Interviewer: The target is a morphogenetic protein from Comamonas, possibly a single domain of it: MKETGLMFKAPLVRAILEGRKTQTRRIVKGVGHDNCIQVRQPGKTKTGVFSHVMDAPKLGLCPMGQPCDRLYVREAHAHHPQFAQIAFRADGEEFEDADGFLWEPKWTPAIHMKKEDARIWLEITGVRVERLQQITDTDCWAEGAITEARPDQFSVHSVIATDGKAYLSPRGAFSSLWESTGGDWAANPWVWVIDFKTISTTGLPA

The starting minibinder is: MEKKVKVTVDLKSGSVVSAEDLKEINRLAQEVLAKLVGKPITVAEYIDKLFKIVEKVLGISKEEFDLVVDVRPADQEIN

Structure prediction before any mutation:
Amino acid sequence: MKETGLMFKAPLVRAILEGRKTQTRRIVKGVGHDNCIQVRQPGKTKTGVFSHVMDAPKLGLCPMGQPCDRLYVREAHAHHPQFAQIAFRADGEEFEDADGFLWEPKWTPAIHMKKEDARIWLEITGVRVERLQQITDTDCWAEGAITEARPDQFSVHSVIATDGKAYLSPRGAFSSLWESTGGDWAANPWVWVIDFKTISTTGLPA
Amino acid sequence: MEKKVKVTVDLKSGSVVSAEDLKEINRLAQEVLAKLVGKPITVAEYIDKLFKIVEKVLGISKEEFDLVVDVRPADQEIN
């Protein structure tokens, strides 16, 4: 069983905790202009082995793992200076220590989170490859990009995204989220699509 | 999902927008909506584009009118 850490920003960590986010997308690296990716078996050929990227899941090429493997969420966090206590940025704006006093955490970035400090554990339930822009409205909800569906002040059928703004469609909300994290939506890259379920929110599963 | 828009313009002067101008405003509003519905544009940004359409078609400033905007999913075949 493989256990891999994945970084999530606070709004998406909240989406996981609230049960809204069950899917995530990460760029497939190393895909050529011919939509092919190198298979990791260099000793079998003199010229290297390539396969179409759509076959990459079946070839076991996903760096995050395969179904039944686990992910742990790496998120912005802070250790209390006196107590064995960890605050997580996703939990809100005001924090109390173990004695009930207000505490102003000094945030440590997600990239520095140790596996032992992770509270959220996920189990992979599916892995596939898609073009980014093939995302469906249902998948946009599963990505956790949307907090609610409602009209705005002009009777406009819309969704409210994690940034608090209204978008004309789930795809609009997700594409905006993608770009807010540094992605280039227009590039329409190949992505790993990872379906998952949350198996713990209180530390390492039993 | 395809969406339809209906725009009504309330002139602060109390005058009524001609049927011809309203038809052109709605044609342009629908054309813009169709191009933007799947893109990273907010509802507020779409509404701002609608104000600009009305300003251009009527030759007036945004301070001279109010918009009523209704955006709904397109009707689907029942059968």

Designer: Every structure and effect described here comes from computational prediction, not measurement.

Interviewer: The first candidate carries K39R and R72M. Binder Lys39, in a loop, grazes target Gly172 and Ser175, while Arg72, on the binder's second strand, brushes target His157. Would these substitutions disrupt binding?

Designer: Yes, predicted binding is weaker, so the starting design remains the parent sequence. The candidate has no reliable placement on the target, and such light original contacts don't explain the loss.

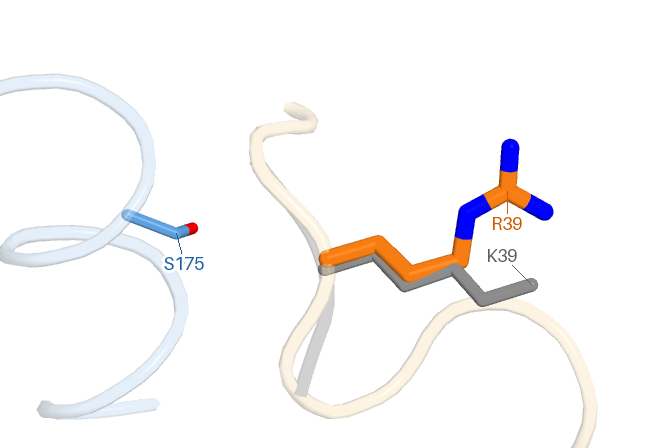
K39R is shown near target Ser175, with the old side chain gray, the new one orange and the target blue. Here and below, any dashes link polar atoms that lie close in one sampled model; the text follows the consensus of the predictions, so the two can differ.

Interviewer: Next come V37Y and V43M. Val37, in the binder's first helix, hydrogen-bonds through its backbone to target Ser169. Val43, in its second helix, nestles among target Val156, Ala166, Tyr167 and Leu168, with a backbone hydrogen bond to Ala166. Is this candidate expected to keep, gain or lose binding?

Designer: It is likely to lose a great deal, and no dependable complex emerges. Larger side chains may not fit where the compact valines sit, though either substitution could be responsible.

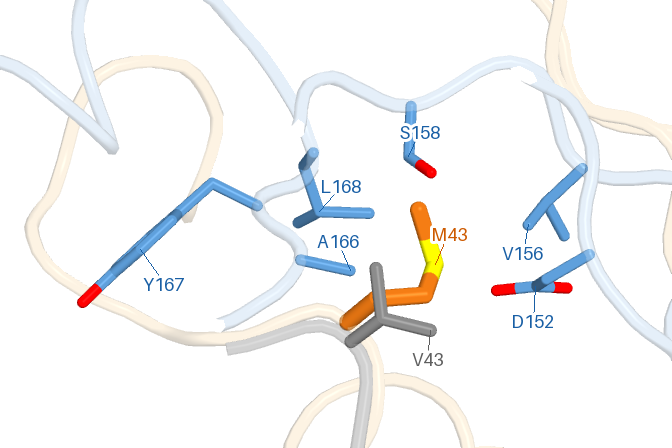
V43M is shown among target Val156, Ala166, Tyr167 and Leu168.

Interviewer: Lys3, on the binder's first strand, hydrogen-bonds to target His157 and to the backbones of His157 and Leu168. Binder Lys39 skims target Gly172 and Ser175. How would you categorise K3L with K39Q?

Designer: Affinity-neutral in the prediction, so the parent sequence stays. Leu3 rests against target Leu168, and Gln39 adds a faint touch on target Trp185. Nonpolar packing may make up for the lost hydrogen bonds.

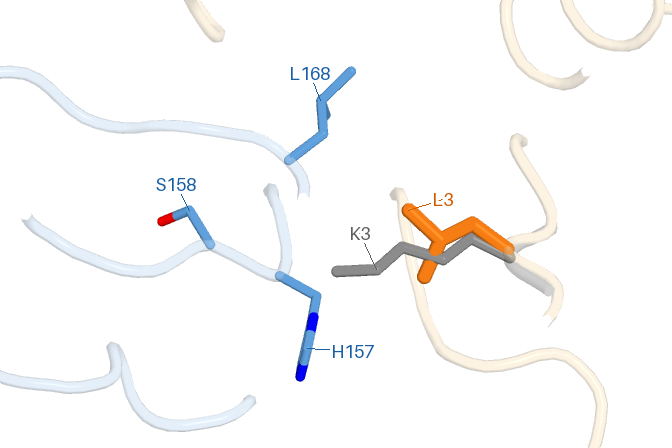
K3L is shown with target His157, Ser158 and Leu168.

Interviewer: Binder Met1 just reaches target Asp137, and Leu33, in the binder's first helix, leans on target Leu168. With M1H and L33W, does the binder become less sticky?

Designer: Yes, it is predicted to be far less sticky, and its position becomes uncertain. Tryptophan may be too bulky beside target Leu168, but its effect can't be separated from that of M1H.

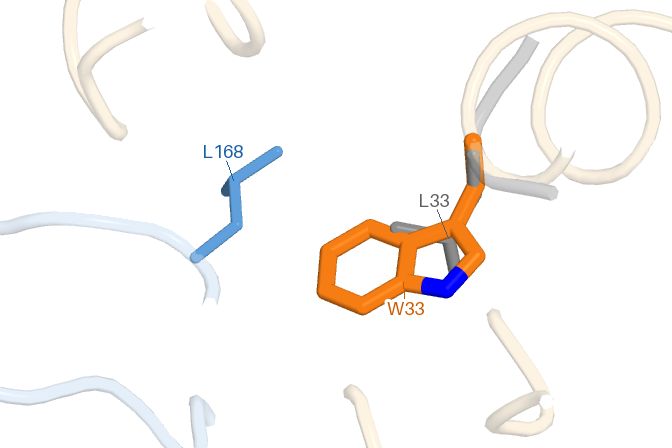
L33W is shown beside target Leu168.

Interviewer: Tyr46, in the binder's second helix, also lies against target Leu168, and Leu67, on its second strand, grazes target Phe154. With Y46E and L67V, would the binder hold on more firmly?

Designer: No, much less firmly according to the model, with no trustworthy bound arrangement. Trading an aromatic ring for a charge beside a leucine is plausibly costly, and the shorter valine might also loosen the binder's own packing.

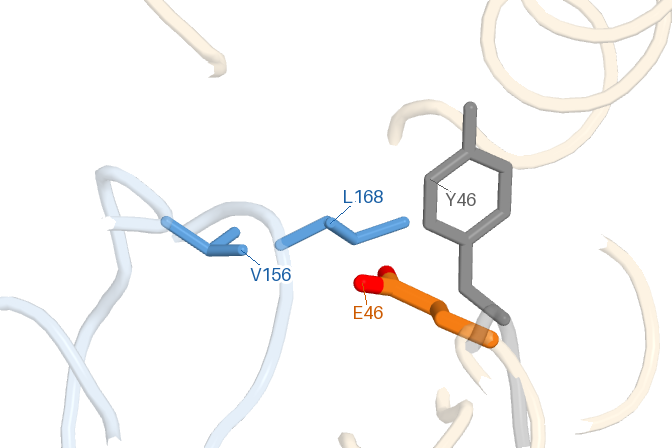
Y46E is overlaid on the parent sequence's pose, near target Val156 and Leu168.

Interviewer: Now K3L comes with G38D. Binder Lys3 hydrogen-bonds to target His157 and Leu168, while the binder's loop residue Gly38 lightly meets target Ser169, Arg171, Gly172 and Ser175. Would this pair disrupt binding?

Designer: No, it enhances predicted binding, and both substitutions enter the parent sequence. Asp38 hydrogen-bonds to target Ser169 and lies against target Arg171, forming a salt bridge. Binder Leu3 meets target Leu168, and binder Met1 now rests on target His157. Since K3L belonged to a neutral pair earlier, I suspect the new charge pairing, although it isn't tested alone.

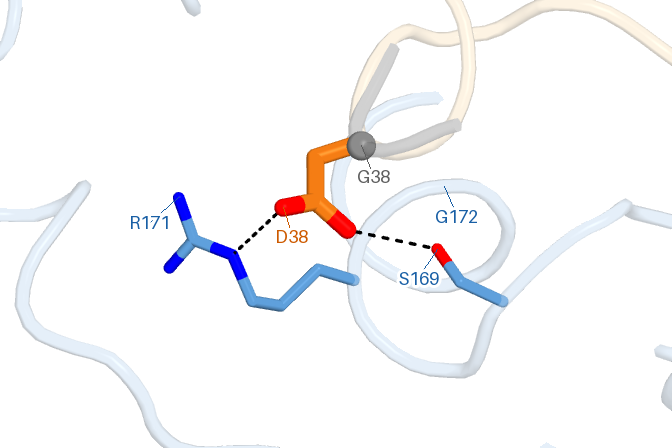
G38D is shown with target Ser169, Arg171 and Gly172.

Interviewer: Binder Val37 has its backbone bond to target Ser169, and the binder's loop residue Thr42 sits against target Lys165 and Tyr167. Should V37L with T42M keep, gain or lose binding?

Designer: It is expected to lose heavily. Leu37 keeps the bond and presses on target Leu168 and Ser169, while Met42 retains threonine's partners. The contacts don't account for this drop.

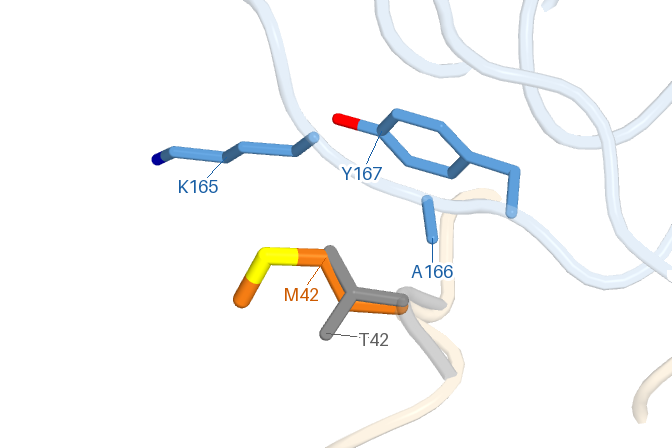
T42M is shown alongside target Lys165, Ala166 and Tyr167.

Interviewer: Binder Met1 touches target His157, and binder Asp38 bonds with target Ser169 and Arg171. Is M1R with D38Y affinity-enhancing, affinity-reducing or affinity-neutral?

Designer: Strongly affinity-reducing, as modelled. Arg1 finds no lasting partner. Tyr38 lies against target Ser169 and Arg171 without the hydrogen bond or salt bridge, suggesting that bulk can't replace a negative charge here, though the lost methionine contact may matter too.

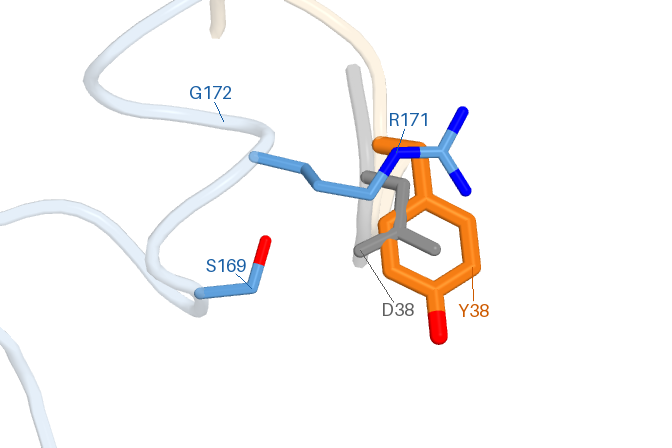
D38Y is shown next to target Ser169, Arg171 and Gly172.

Interviewer: Binder Lys39 still skims target Gly172 and Ser175, and Val68, on the binder's second strand, has no consistent target contact. Do K39Q and V68K make the binder less sticky?

Designer: No, it is computed to be stickier, and both join the parent sequence. Gln39 brushes the same residues plus target Trp185, Lys68 makes no stable contact, and binder Pro40 now reaches target Glu179. The loop may settle differently, but neither substitution can take the credit alone.

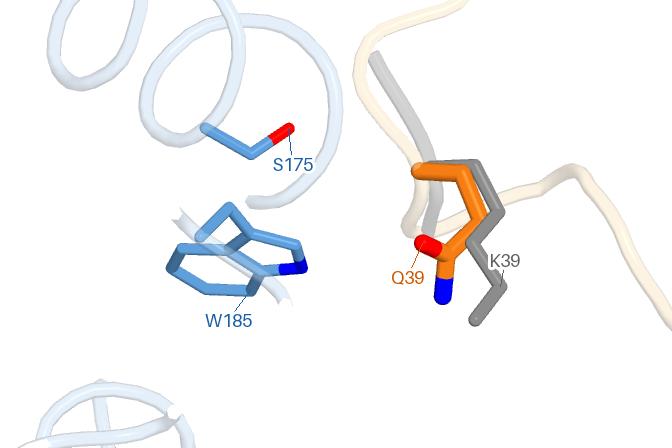
K39Q is shown with target Ser175 and Trp185.

Interviewer: That loop proline rests on target Ser175, Ser176 and Glu179. Val71, on the binder's second strand, touches target Val156 and pairs its backbone with those of target Ser155 and His157. Would P40L and V71S give a firmer hold?

Designer: No, the predicted hold is far weaker, and the binder can't be placed with confidence. Losing proline may relax the loop, while serine offers less nonpolar surface and favors strands less than valine does.

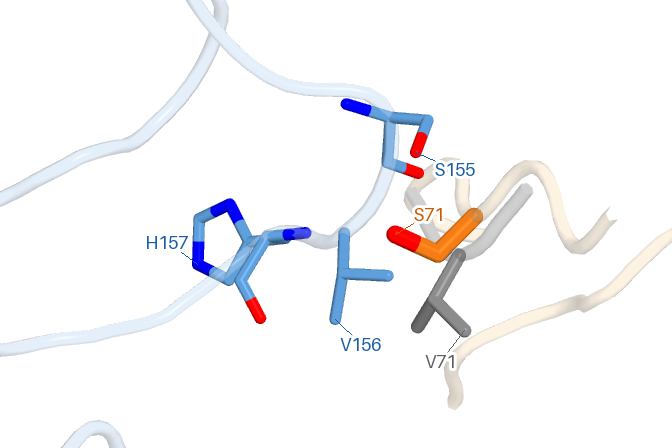
V71S is overlaid on the parent sequence's pose, beside target Ser155, Val156 and His157.

Interviewer: Binder Asp38 engages target Ser169 and Arg171, whereas binder Lys68 has no regular partner. Would D38I with K68N disrupt binding?

Designer: Yes, modelled binding is severely disrupted. Ile38 touches target Arg171 and makes a backbone hydrogen bond to target Trp185, but the salt bridge and Ser169 bond vanish, which probably contributes. Binder Leu3 also loses a contact it has with target His157 in the parent sequence.

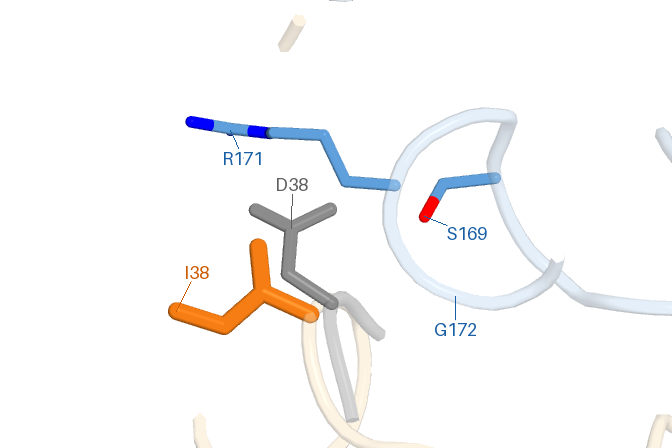
D38I is shown near target Ser169, Arg171 and Gly172.

Interviewer: Binder Val37 now touches target Leu168 as well as bonding to Ser169, and binder Val43 sits among target Val156, Ala166, Tyr167 and Leu168. Is V37L with V43F expected to keep, gain or lose binding?

Designer: A large loss is predicted. Leu37 adds packing against target Ser169. Phe43 keeps target Ala166 and Leu168 but gives up Val156 and Tyr167, and binder Val71 also parts from target Val156. The ring may wedge the surfaces apart, although V37L appears in an earlier losing pair too.

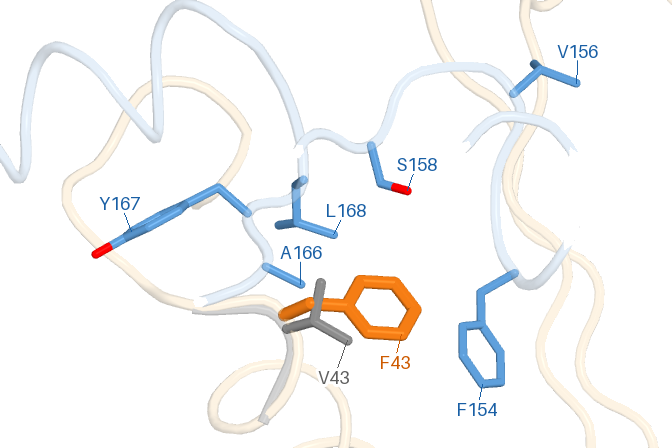
V43F is shown among target Phe154, Val156, Ala166, Tyr167 and Leu168.

Interviewer: Asp70, on the binder's second strand, grazes target Ser155, while binder Asp38 holds target Ser169 and Arg171. Which category fits D38G with D70H?

Designer: Affinity-reducing, by a wide predicted margin. His70 settles against target Ser155, and Gly38 makes only a backbone hydrogen bond to target Ser169. The missing salt bridge is again a plausible cause.

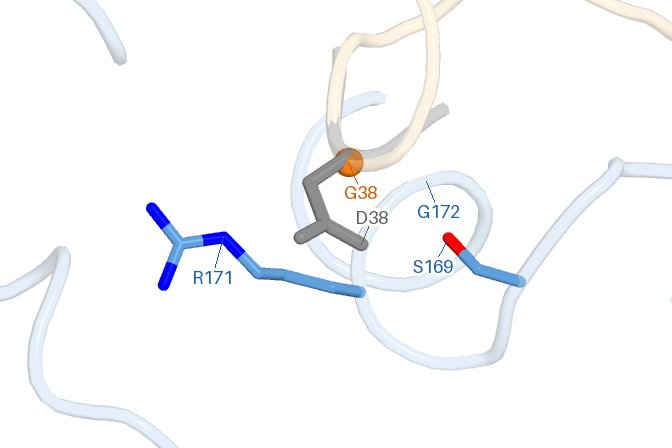
D38G is shown with target Ser169, Arg171 and Gly172.

Interviewer: D38L replaces that same salt-bridging aspartate, and T42V replaces the binder threonine lying against target Lys165 and Tyr167. Is this candidate less sticky?

Designer: Yes, much less in the prediction, with no reliable pose to inspect. Valine is close to threonine in shape, so I lean toward the lost charge, without ruling out a role for threonine's hydroxyl.

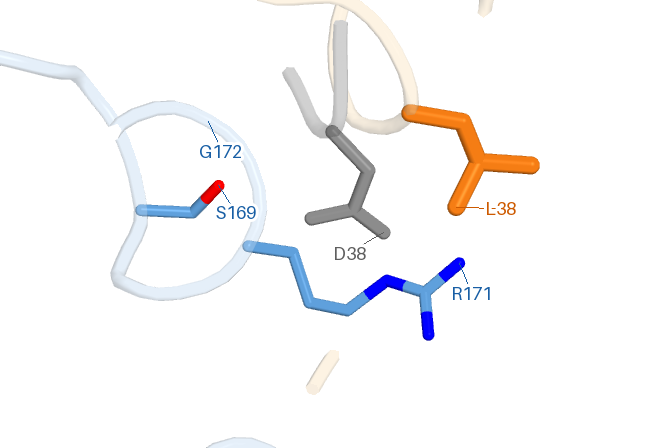
D38L is shown beside target Ser169, Arg171 and Gly172.

Interviewer: Suppose D38L comes with D70N instead, changing both the binder aspartate paired with target Arg171 and the one grazing target Ser155. Would the binder grip more firmly?

Designer: No, the expected grip is much weaker. Leu38 touches target Arg171 and bonds through its backbone to target Trp185, while Asn70 hydrogen-bonds to the backbone of target Ser155. These additions apparently can't make up for Asp38's polar interactions.

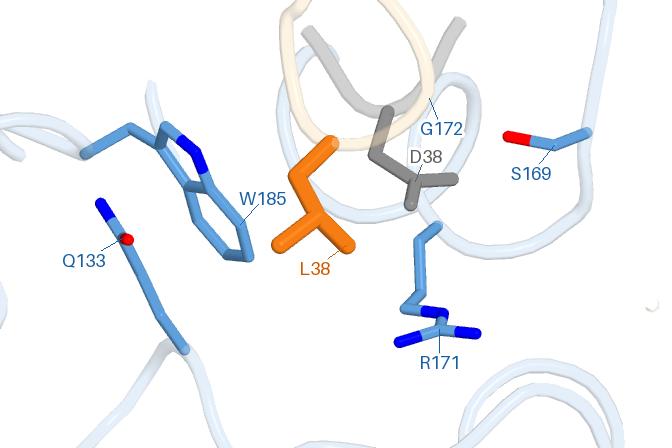
D38L is shown with target Gln133, Ser169, Arg171, Gly172 and Trp185.

Interviewer: Lys49, in the binder's second helix, has no persistent target contact, and binder Asp70 only brushes target Ser155. Would K49I with D70Y disrupt binding?

Designer: No, predicted binding looks undisturbed, and the parent sequence stays. Ile49 remains off the interface, and Tyr70 lies against target Ser155. Position 70 seems tolerant, which points further toward position 38 in the candidates that change both.

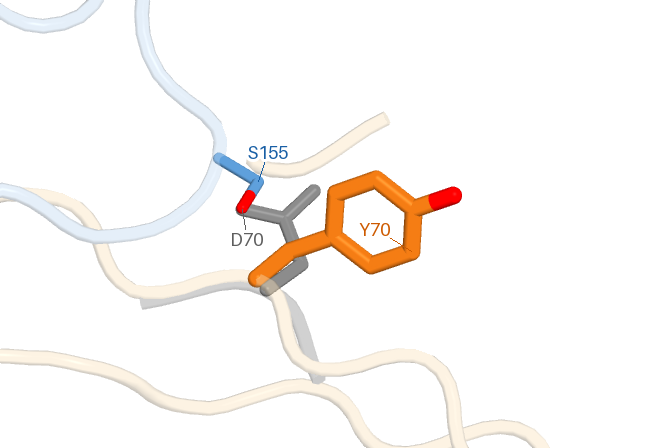
D70Y is shown next to target Ser155.

Interviewer: Which design comes out best overall?

Designer: The one carrying K3L, G38D, K39Q and V68K, which has a confidently modelled interface and far better predicted binding than the start: MELKVKVTVDLKSGSVVSAEDLKEINRLAQEVLAKLVDQPITVAEYIDKLFKIVEKVLGISKEEFDLKVDVRPADQEIN

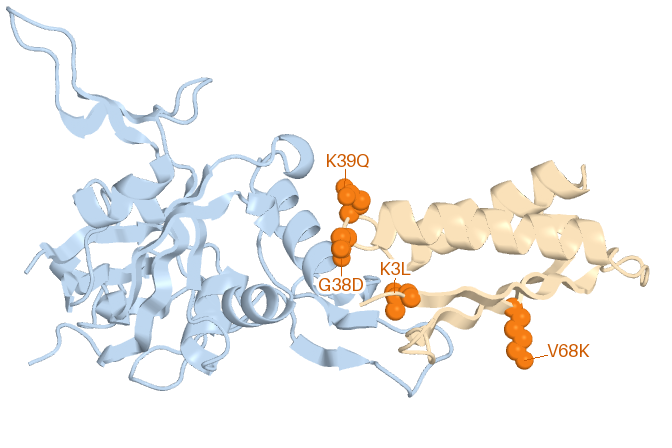
The whole final complex is shown with the target pale blue, the binder pale orange and the side chains that differ from the start as orange spheres.

Interviewer: What does this target want from a binder?

Designer: The predictions favor aspartate at binder position 38, where a short acidic side chain reaches both target Ser169 and Arg171. Every candidate replacing it fares far worse, though each carries a second substitution.

They also favor closely fitted nonpolar packing around target Leu168, supplied by binder Leu33, Val37, Val43 and the ring of Tyr46. Binder Val71 pairs backbones with target Ser155 and His157, and binder Met1, Leu3 and Pro73 gather around that histidine. In the binder's loop, Pro40 meets the target helix at Ser175, Ser176 and Glu179, and Thr42 meets target Lys165 and Tyr167.

On the evidence of paired substitutions, the predictions discourage larger side chains at binder positions 33, 37 and 43, a negative charge at 46, and replacing Pro40, Thr42 or Val71. Binder positions 49 and 70 appear more forgiving.